Researcher: An arginine near the N-terminus stands out at this site, carrying its charge on a strip of sheet beside exposed tyrosines. The target is a DUF503 domain-containing protein from an Acidobacteriota bacterium, and the binder is an antibody Fv.

Target: MRSRVVTFSFRTDVSGERQDQILNEIAGWKQIEGASHLNRDAKLGLLQRLCYAYVSHDADTDDVVRRLNEFPEIETASEPPRRHL

Starting binder: VH: DVQLQESGPSLVKPSQTLSLTCSVTGDSITNEGWSWIRKFPGNRLEYMGYVEDEEDIFYNPSLKSRISITRDTSKNQYYLDLNSVTTEDTATYYCANDDLDYWGQGTLVTVSA VL: DIVLTQSPATLSVTPGNSVSLSCRASQSVFPYFHWYQQKSHESPRLLIKYIKFRASGIPSRFRGRGRGTRFRLSINSVETEDFGMYFCQQSMILPYTFGGGTKLEIK

Computed backbone of the complex, before any changes:
Amino acid sequence: MRSRVVTFSFRTDVSGERQDQILNEIAGWKQIEGASHLNRDAKLGLLQRLCYAYVSHDADTDDVVRRLNEFPEIETASEPPRRHL
Amino acid sequence: DVQLQESGPSLVKPSQTLSLTCSVTGDSITNEGWSWIRKFPGNRLEYMGYVEDEEDIFYNPSLKSRISITRDTSKNQYYLDLNSVTTEDTATYYCANDDLDYWGQGTLVTVSA
Amino acid sequence: DIVLTQSPATLSVTPGNSVSLSCRASQSVFPYFHWYQQKSHESPRLLIKYIKFRASGIPSRFRGRGRGTRFRLSINSVETEDFGMYFCQQSMILPYTFGGGTKLEIK
Repeated sequence: MRSRVVTFSFRTDVSGERQDQILNEIAGWKQIEGASHLNRDAKLGLLQRLCYAYVSHDADTDDVVRRLNEFPEIETASEPPRRHL
Repeated sequence: DVQLQESGPSLVKPSQTLSLTCSVTGDSITNEGWSWIRKFPGNRLEYMGYVEDEEDIFYNPSLKSRISITRDTSKNQYYLDLNSVTTEDTATYYCANDDLDYWGQGTLVTVSA
Repeated sequence: DIVLTQSPATLSVTPGNSVSLSCRASQSVFPYFHWYQQKSHESPRLLIKYIKFRASGIPSRFRGRGRGTRFRLSINSVETEDFGMYFCQQSMILPYTFGGGTKLEIK
């Protein structure tokens, strides 16, 4: 079973305006159904910069992670942890 | 584009095997995994399991090996078999893709003597 | 299994008013959390995937939020077509589980 979501975070020196521009760009990818901050109003800076993207059914999640990590503004991108029974 | 349709008996006697078919149109069933879900009277939904291929199958432990989910790629169909049914297995049964994005219309199966 | 607890069980509202439905998970499911609508004699319909992403064709009056264990679905200016059952669902851990539902009904 494959994951259809990726998480990523922006570096601390990336402005909110630039973060929004990149999210708008990512949301336009064929592989992406949507992309957004998790909680823009979080008190902790790490949580405030945390984002996630919903990957299209036919897309390769690993390819999306690779493309996200190509942005110099993105600190890390990965599949979120998932527990199995 | 993708459509799912459940078919099978609407009445099954206790101790028998409940067998349902999901017919998929608009795409090949080899392109993703496929799930069965049921809804009991009283609006409780239960995820039963999925099949992607013979090496990637999941069955809800609550069904205690009574369940089998299989597919026939030549017919573009997948199947639910639930053994040794009781009246507690009375439910509306749905097929869906593995992400639960697309659902069939559902088929009510009543288990009664 | 992850238990999803929905509240309230029933919510009566006059069309035009706004409502909020709650779902609590017994452990963190971020971001594997989804909302479905089911009207009488219909199959479940995906409303919101991965906490806040509306499915195709879902009006903007439906909004999802939450993280970790606590999630909400908001419906601004409820319309008559919105009445029915609402279920939350998690896909972090197999078996997937659903909440017990909230019935949205006309006041």

Modeller: None of these binders has been made or assayed, so structures and outcomes alike are computed. HC and LC mark the binder's heavy and light chains, each numbered sequentially, and that arginine is target R4. Each round builds on the incumbent, the best design so far.

Researcher: First comes LC Y32S/Y96W. LC Y32 contacts target S3, V5, P80 and R82, while LC Y96 touches target M1 and hydrogen-bonds to R82. Does this raise, lower or preserve predicted binding?

Modeller: Lowers it. No reliable pose emerges. Serine may leave a hollow or tryptophan may crowd its neighbours, but the changes cannot be separated.

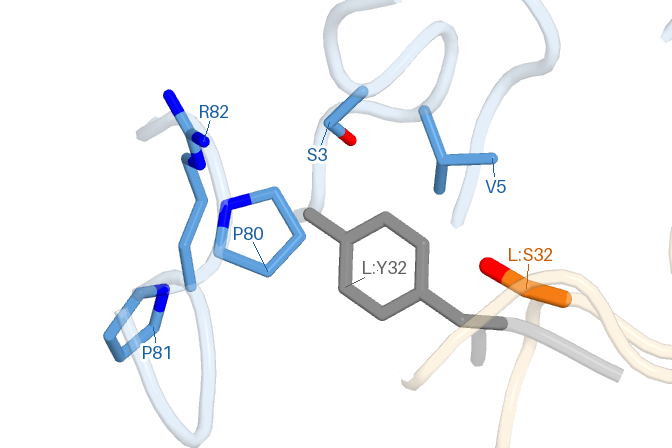
LC Y32S by target S3, V5, P80 and R82, with the old side chain gray, the new one orange and the target blue. The close-ups each come from a single predicted structure, whose polar contacts are dashed; only those that persist from model to model count as bonds in the text.

Researcher: HC E32 hydrogen-bonds to target H57, and framework LC K49 lies against target Y54, near R4's like charge. Does HC E32A/LC K49R make a better binder?

Modeller: No, a worse one in prediction, with an uncertain pose. The lost hydrogen bond or the bulkier cation could be responsible.

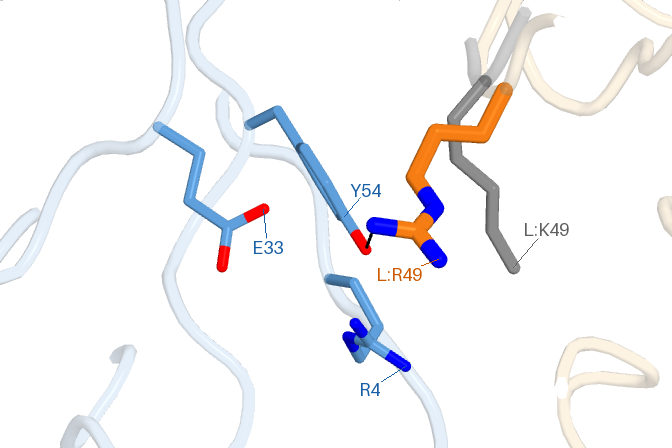
LC K49R near target R4, E33 and Y54.

Researcher: HC D101 forms a salt bridge with target R4, and LC Y96 meets target M1 and R82. True or false: HC D101L/LC Y96R would outperform the incumbent.

Modeller: False, it is predicted to underperform, and its placement is unclear. Removing an acid and adding a base both seem ill suited to an arginine-rich surface.

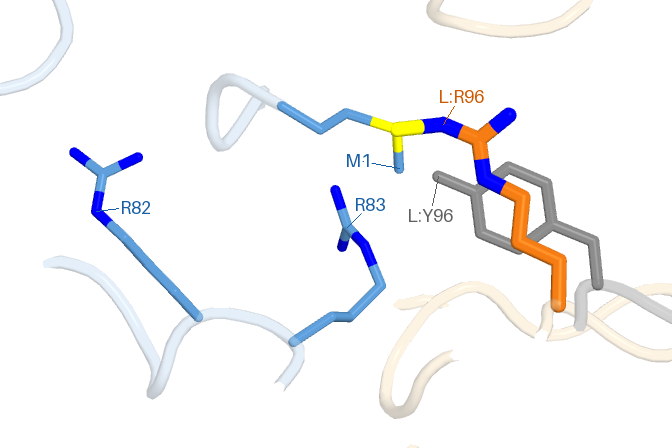
LC Y96R near target M1, R82 and R83.

Researcher: LC I51 only grazes target L38 and Y52. Claim: LC I51A and the incumbent bind about equally.

Modeller: False; the variant is expected to bind worse and finds no dependable pose. Such faint contacts don't explain that, though isoleucine may support its own loop, CDR-L2.

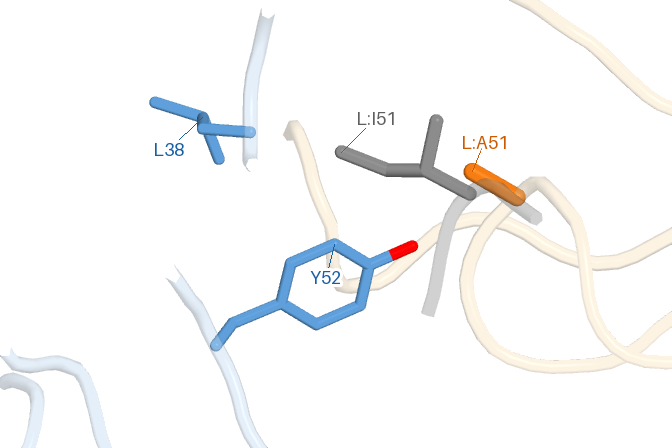
LC I51A beside target L38 and Y52.

Researcher: HC Y102 has no lasting target contact, while LC F53 covers target G34, A35, S36, Y52 and Y54. With HC Y102W/LC F53W, is binding tightened or loosened?

Modeller: Tightened, by the look of the prediction, and this becomes the incumbent. HC W102 reaches target H57, and LC W53 covers the same patch, though a few nearby contacts lapse. Broad rings plausibly suit both the histidine and the flat sheet; either change could be the source of the gain.

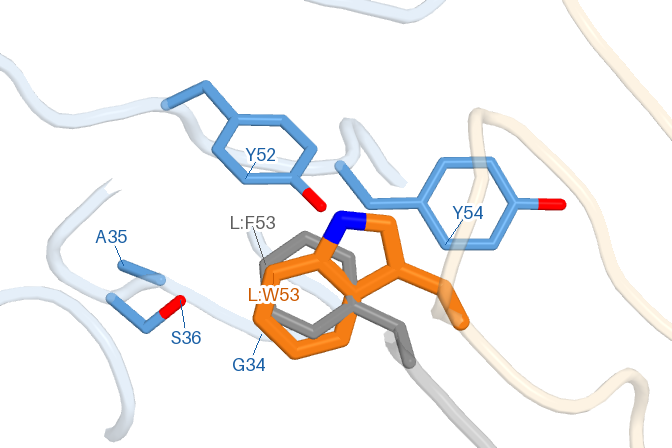
LC F53W over target G34, A35, S36, Y52 and Y54.

Researcher: LC L94 brushes target R83, H84 and L85. Does LC L94A raise, lower or preserve binding?

Modeller: Preserves it, as modelled, so the incumbent stays. Alanine still skims target R83 and L85, suggesting leucine adds little.

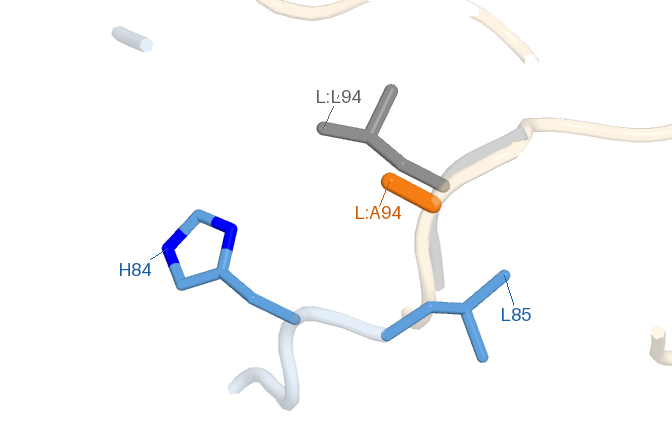
LC L94A near target H84 and L85.

Researcher: LC F30 rests on target L38, and LC L94 keeps its light contacts. Does LC F30A/L94Y make a better binder?

Modeller: Yes, a far better one in prediction, and both changes carry forward. The pose shifts: LC A30 hardly reaches target L38, LC P31 settles onto target L38 and Y52, and LC Y94 lies against target R83. Trimming one ring may permit closer seating while the new ring supports the arginine, but neither effect is isolated.

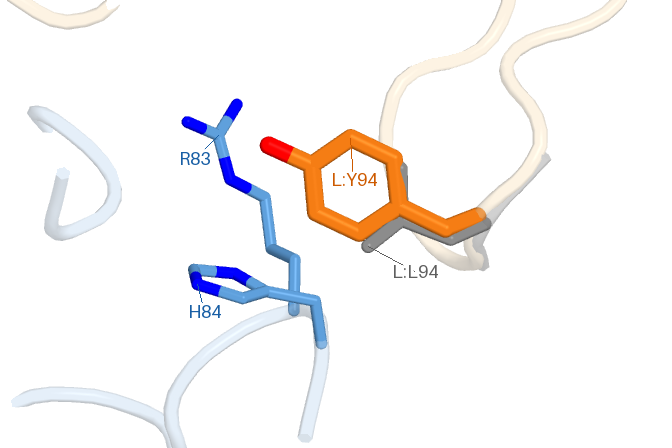
LC L94Y by target R83 and H84, with the old binder overlaid on the new pose.

Researcher: HC D99 forms a salt bridge with target R4. True or false: HC D99G would outperform the incumbent.

Modeller: False, the predictions tie, and aspartate stays. Glycine makes no stable contact, but other binder residues pick up target M1, perhaps compensating.

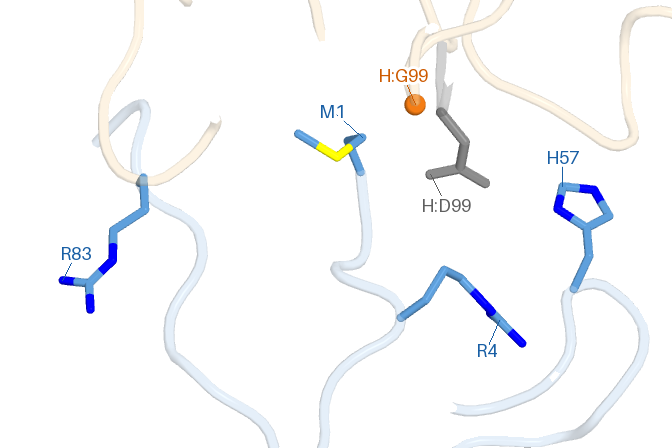
HC D99G near target M1, R4, H57 and R83.

Researcher: LC Y32 now touches target V5 and P80, and LC Y96 hydrogen-bonds to target R83. Claim: LC Y32F/Y96L and the incumbent bind about equally.

Modeller: True, by prediction, so neither is kept. LC F32 retains target P80, while LC L96 loses contact. Both hydroxyls appear dispensable in this pose.

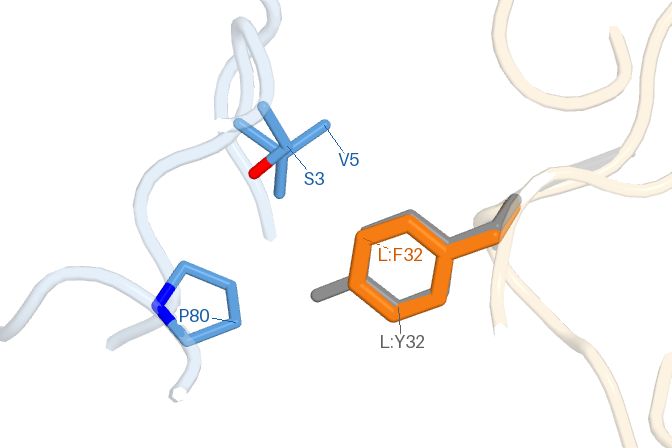
LC Y32F beside target S3, V5 and P80.

Researcher: HC E52 touches target M1 and hydrogen-bonds to its backbone. With HC E52I, is binding tightened or loosened?

Modeller: Seemingly neither, in the model, and the incumbent stands. Isoleucine just brushes target M1 and R82. Contacts trade elsewhere, with HC D98 gaining a salt bridge to target R82, which may offset the losses.

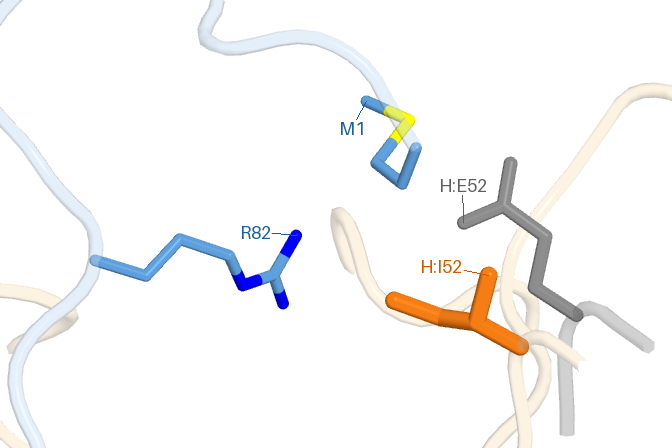
HC E52I near target M1 and R82.

Researcher: LC P31 sits against target L38 and Y52. Does LC P31F raise, lower or preserve binding?

Modeller: Lowers it sharply, as predicted, so proline stays. Phenylalanine keeps those partners and adds target V5 and T7, so contacts alone don't explain it. Proline's compact, rigid ring may set the shape of CDR-L1.

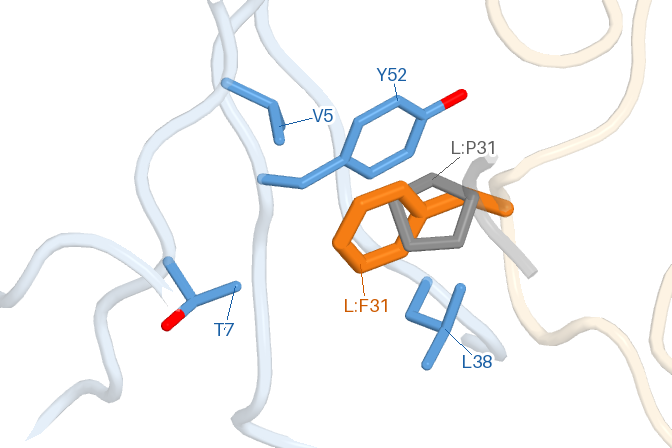
LC P31F among target V5, T7, L38 and Y52.

Researcher: LC K49 still lies against target Y54, close to R4. Does LC K49F make a better binder?

Modeller: No, a far worse one by prediction, without a trustworthy pose. Removing the like charge brings no net benefit. Since the arginine variant also fell back, albeit with another change, a slender side chain may fit best.

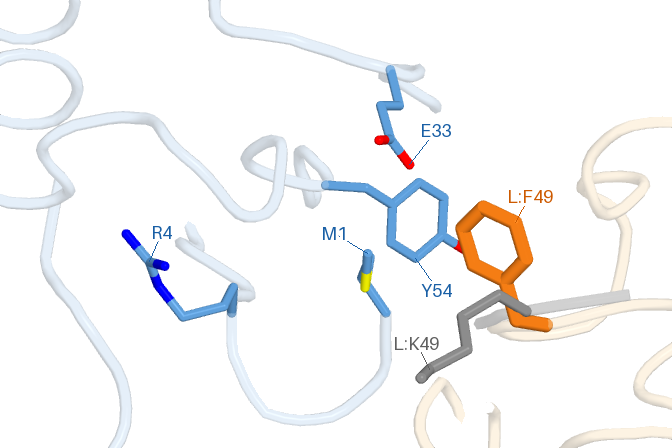
LC K49F near target M1, R4, E33 and Y54.

Researcher: Now LC Y32F alone, where tyrosine touches target V5 and P80. True or false: it would outperform the incumbent.

Modeller: False, they are expected to tie, and tyrosine remains. Phenylalanine keeps both partners, suggesting the ring does the work.

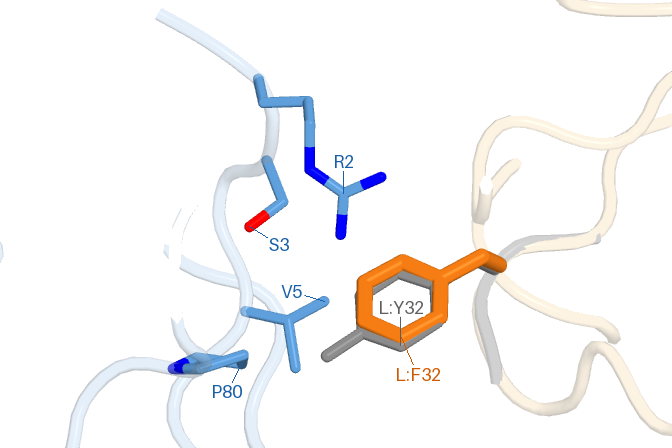
LC Y32F by target R2, S3, V5 and P80.

Researcher: LC W53 covers target G34, A35, Y52 and Y54 and hydrogen-bonds to Y52; LC Y32 is as before. Claim: LC Y32F/W53L and the incumbent bind about equally.

Modeller: False; predicted binding is far worse. The pose moves, leaving LC L53 on target R4 and Y54, and LC F32 on target T7, P80 and R83. Since LC Y32F alone is neutral, leucine is the likely cause, lacking a flat face to span the sheet.

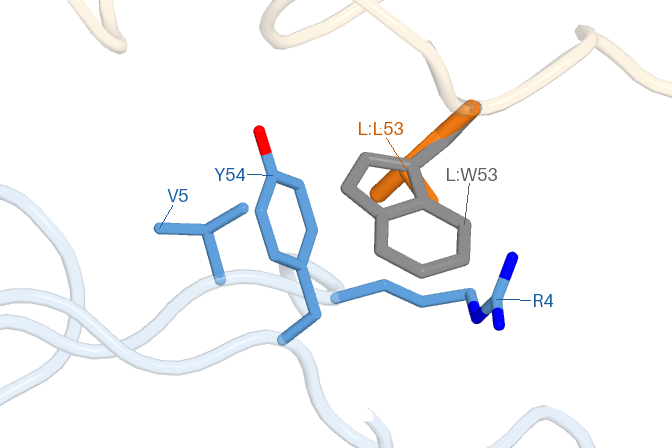
LC W53L near target R4, V5 and Y54, with the old binder overlaid on the new pose.

Researcher: HC N31 makes no regular contact, and LC P31 meets target L38 and Y52. With HC N31K/LC P31L, is binding tightened or loosened?

Modeller: Loosened, going by the prediction. The pose shifts, HC K31 finds no partner, and LC L31 keeps target Y52 but loses L38. That again suggests proline matters, though lysine may share the blame.

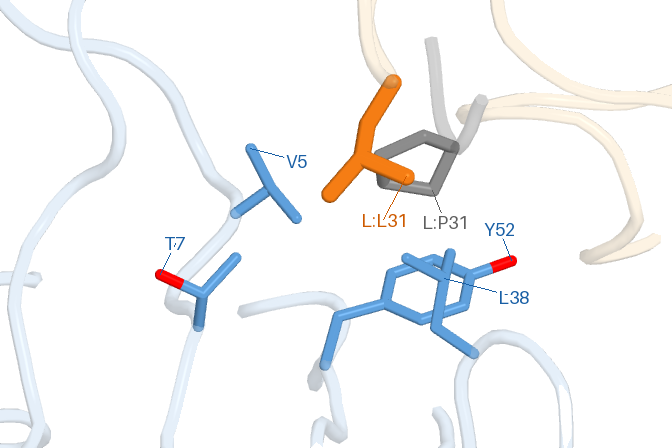
LC P31L beside target V5, T7, L38 and Y52.

Researcher: LC S91 has no consistent contact in the incumbent. Does LC S91D raise, lower or preserve binding?

Modeller: Raises it, in the prediction, and it is adopted. Aspartate nestles against target R83, forming a salt bridge and a hydrogen bond through its own backbone. Well-placed charge pairing probably outweighs the loss of HC E52's bond to target M1.

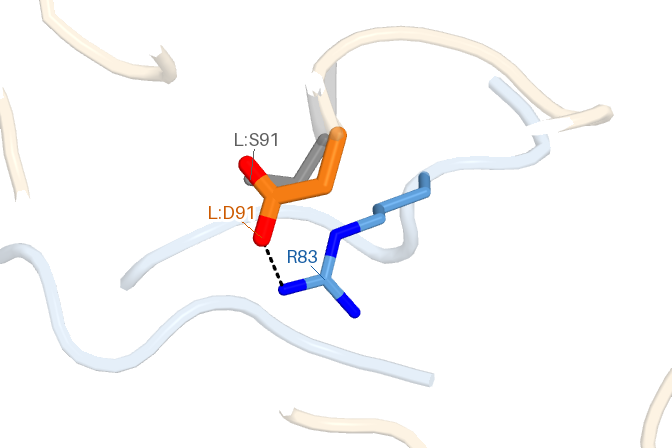
LC S91D beside target R83.

Researcher: Which design comes out best overall?

Modeller: The one carrying HC Y102W and LC F30A/F53W/S91D/L94Y. It is predicted to bind far better than the start, with a confidently modelled interface.

Final binder: VH: DVQLQESGPSLVKPSQTLSLTCSVTGDSITNEGWSWIRKFPGNRLEYMGYVEDEEDIFYNPSLKSRISITRDTSKNQYYLDLNSVTTEDTATYYCANDDLDWWGQGTLVTVSA VL: DIVLTQSPATLSVTPGNSVSLSCRASQSVAPYFHWYQQKSHESPRLLIKYIKWRASGIPSRFRGRGRGTRFRLSINSVETEDFGMYFCQQDMIYPYTFGGGTKLEIK

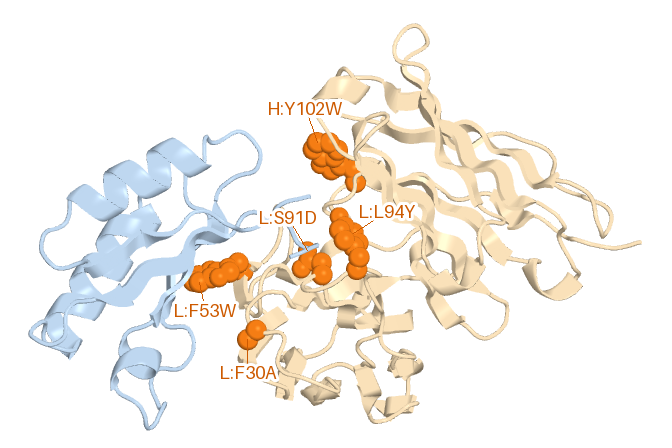
The whole final complex, target pale blue and binder pale orange, with side chains that differ from the start as orange spheres.

Researcher: What does this target want from a binder?

Modeller: The predictions favor a broad aromatic at LC 53 over target G34 to S36, Y52 and Y54, with LC Y50 alongside on target R4 and V5. They favor compact proline at LC 31 against target L38, an aromatic ring at LC 32, lysine at LC 49 and isoleucine at LC 51. Target R83 suits an acid at LC 91, flanked by LC Y94 and Y96, while HC E32 and W102 meet target H57. HC W102, LC A30 and LC Y94 are supported only as parts of paired changes.

HC 52, HC 99 and LC 96 tolerate some substitution. The predictions argue against enlarging LC 31 or 49, shrinking LC 51 or 53 and, less certainly, adding positive charge near the target's arginines.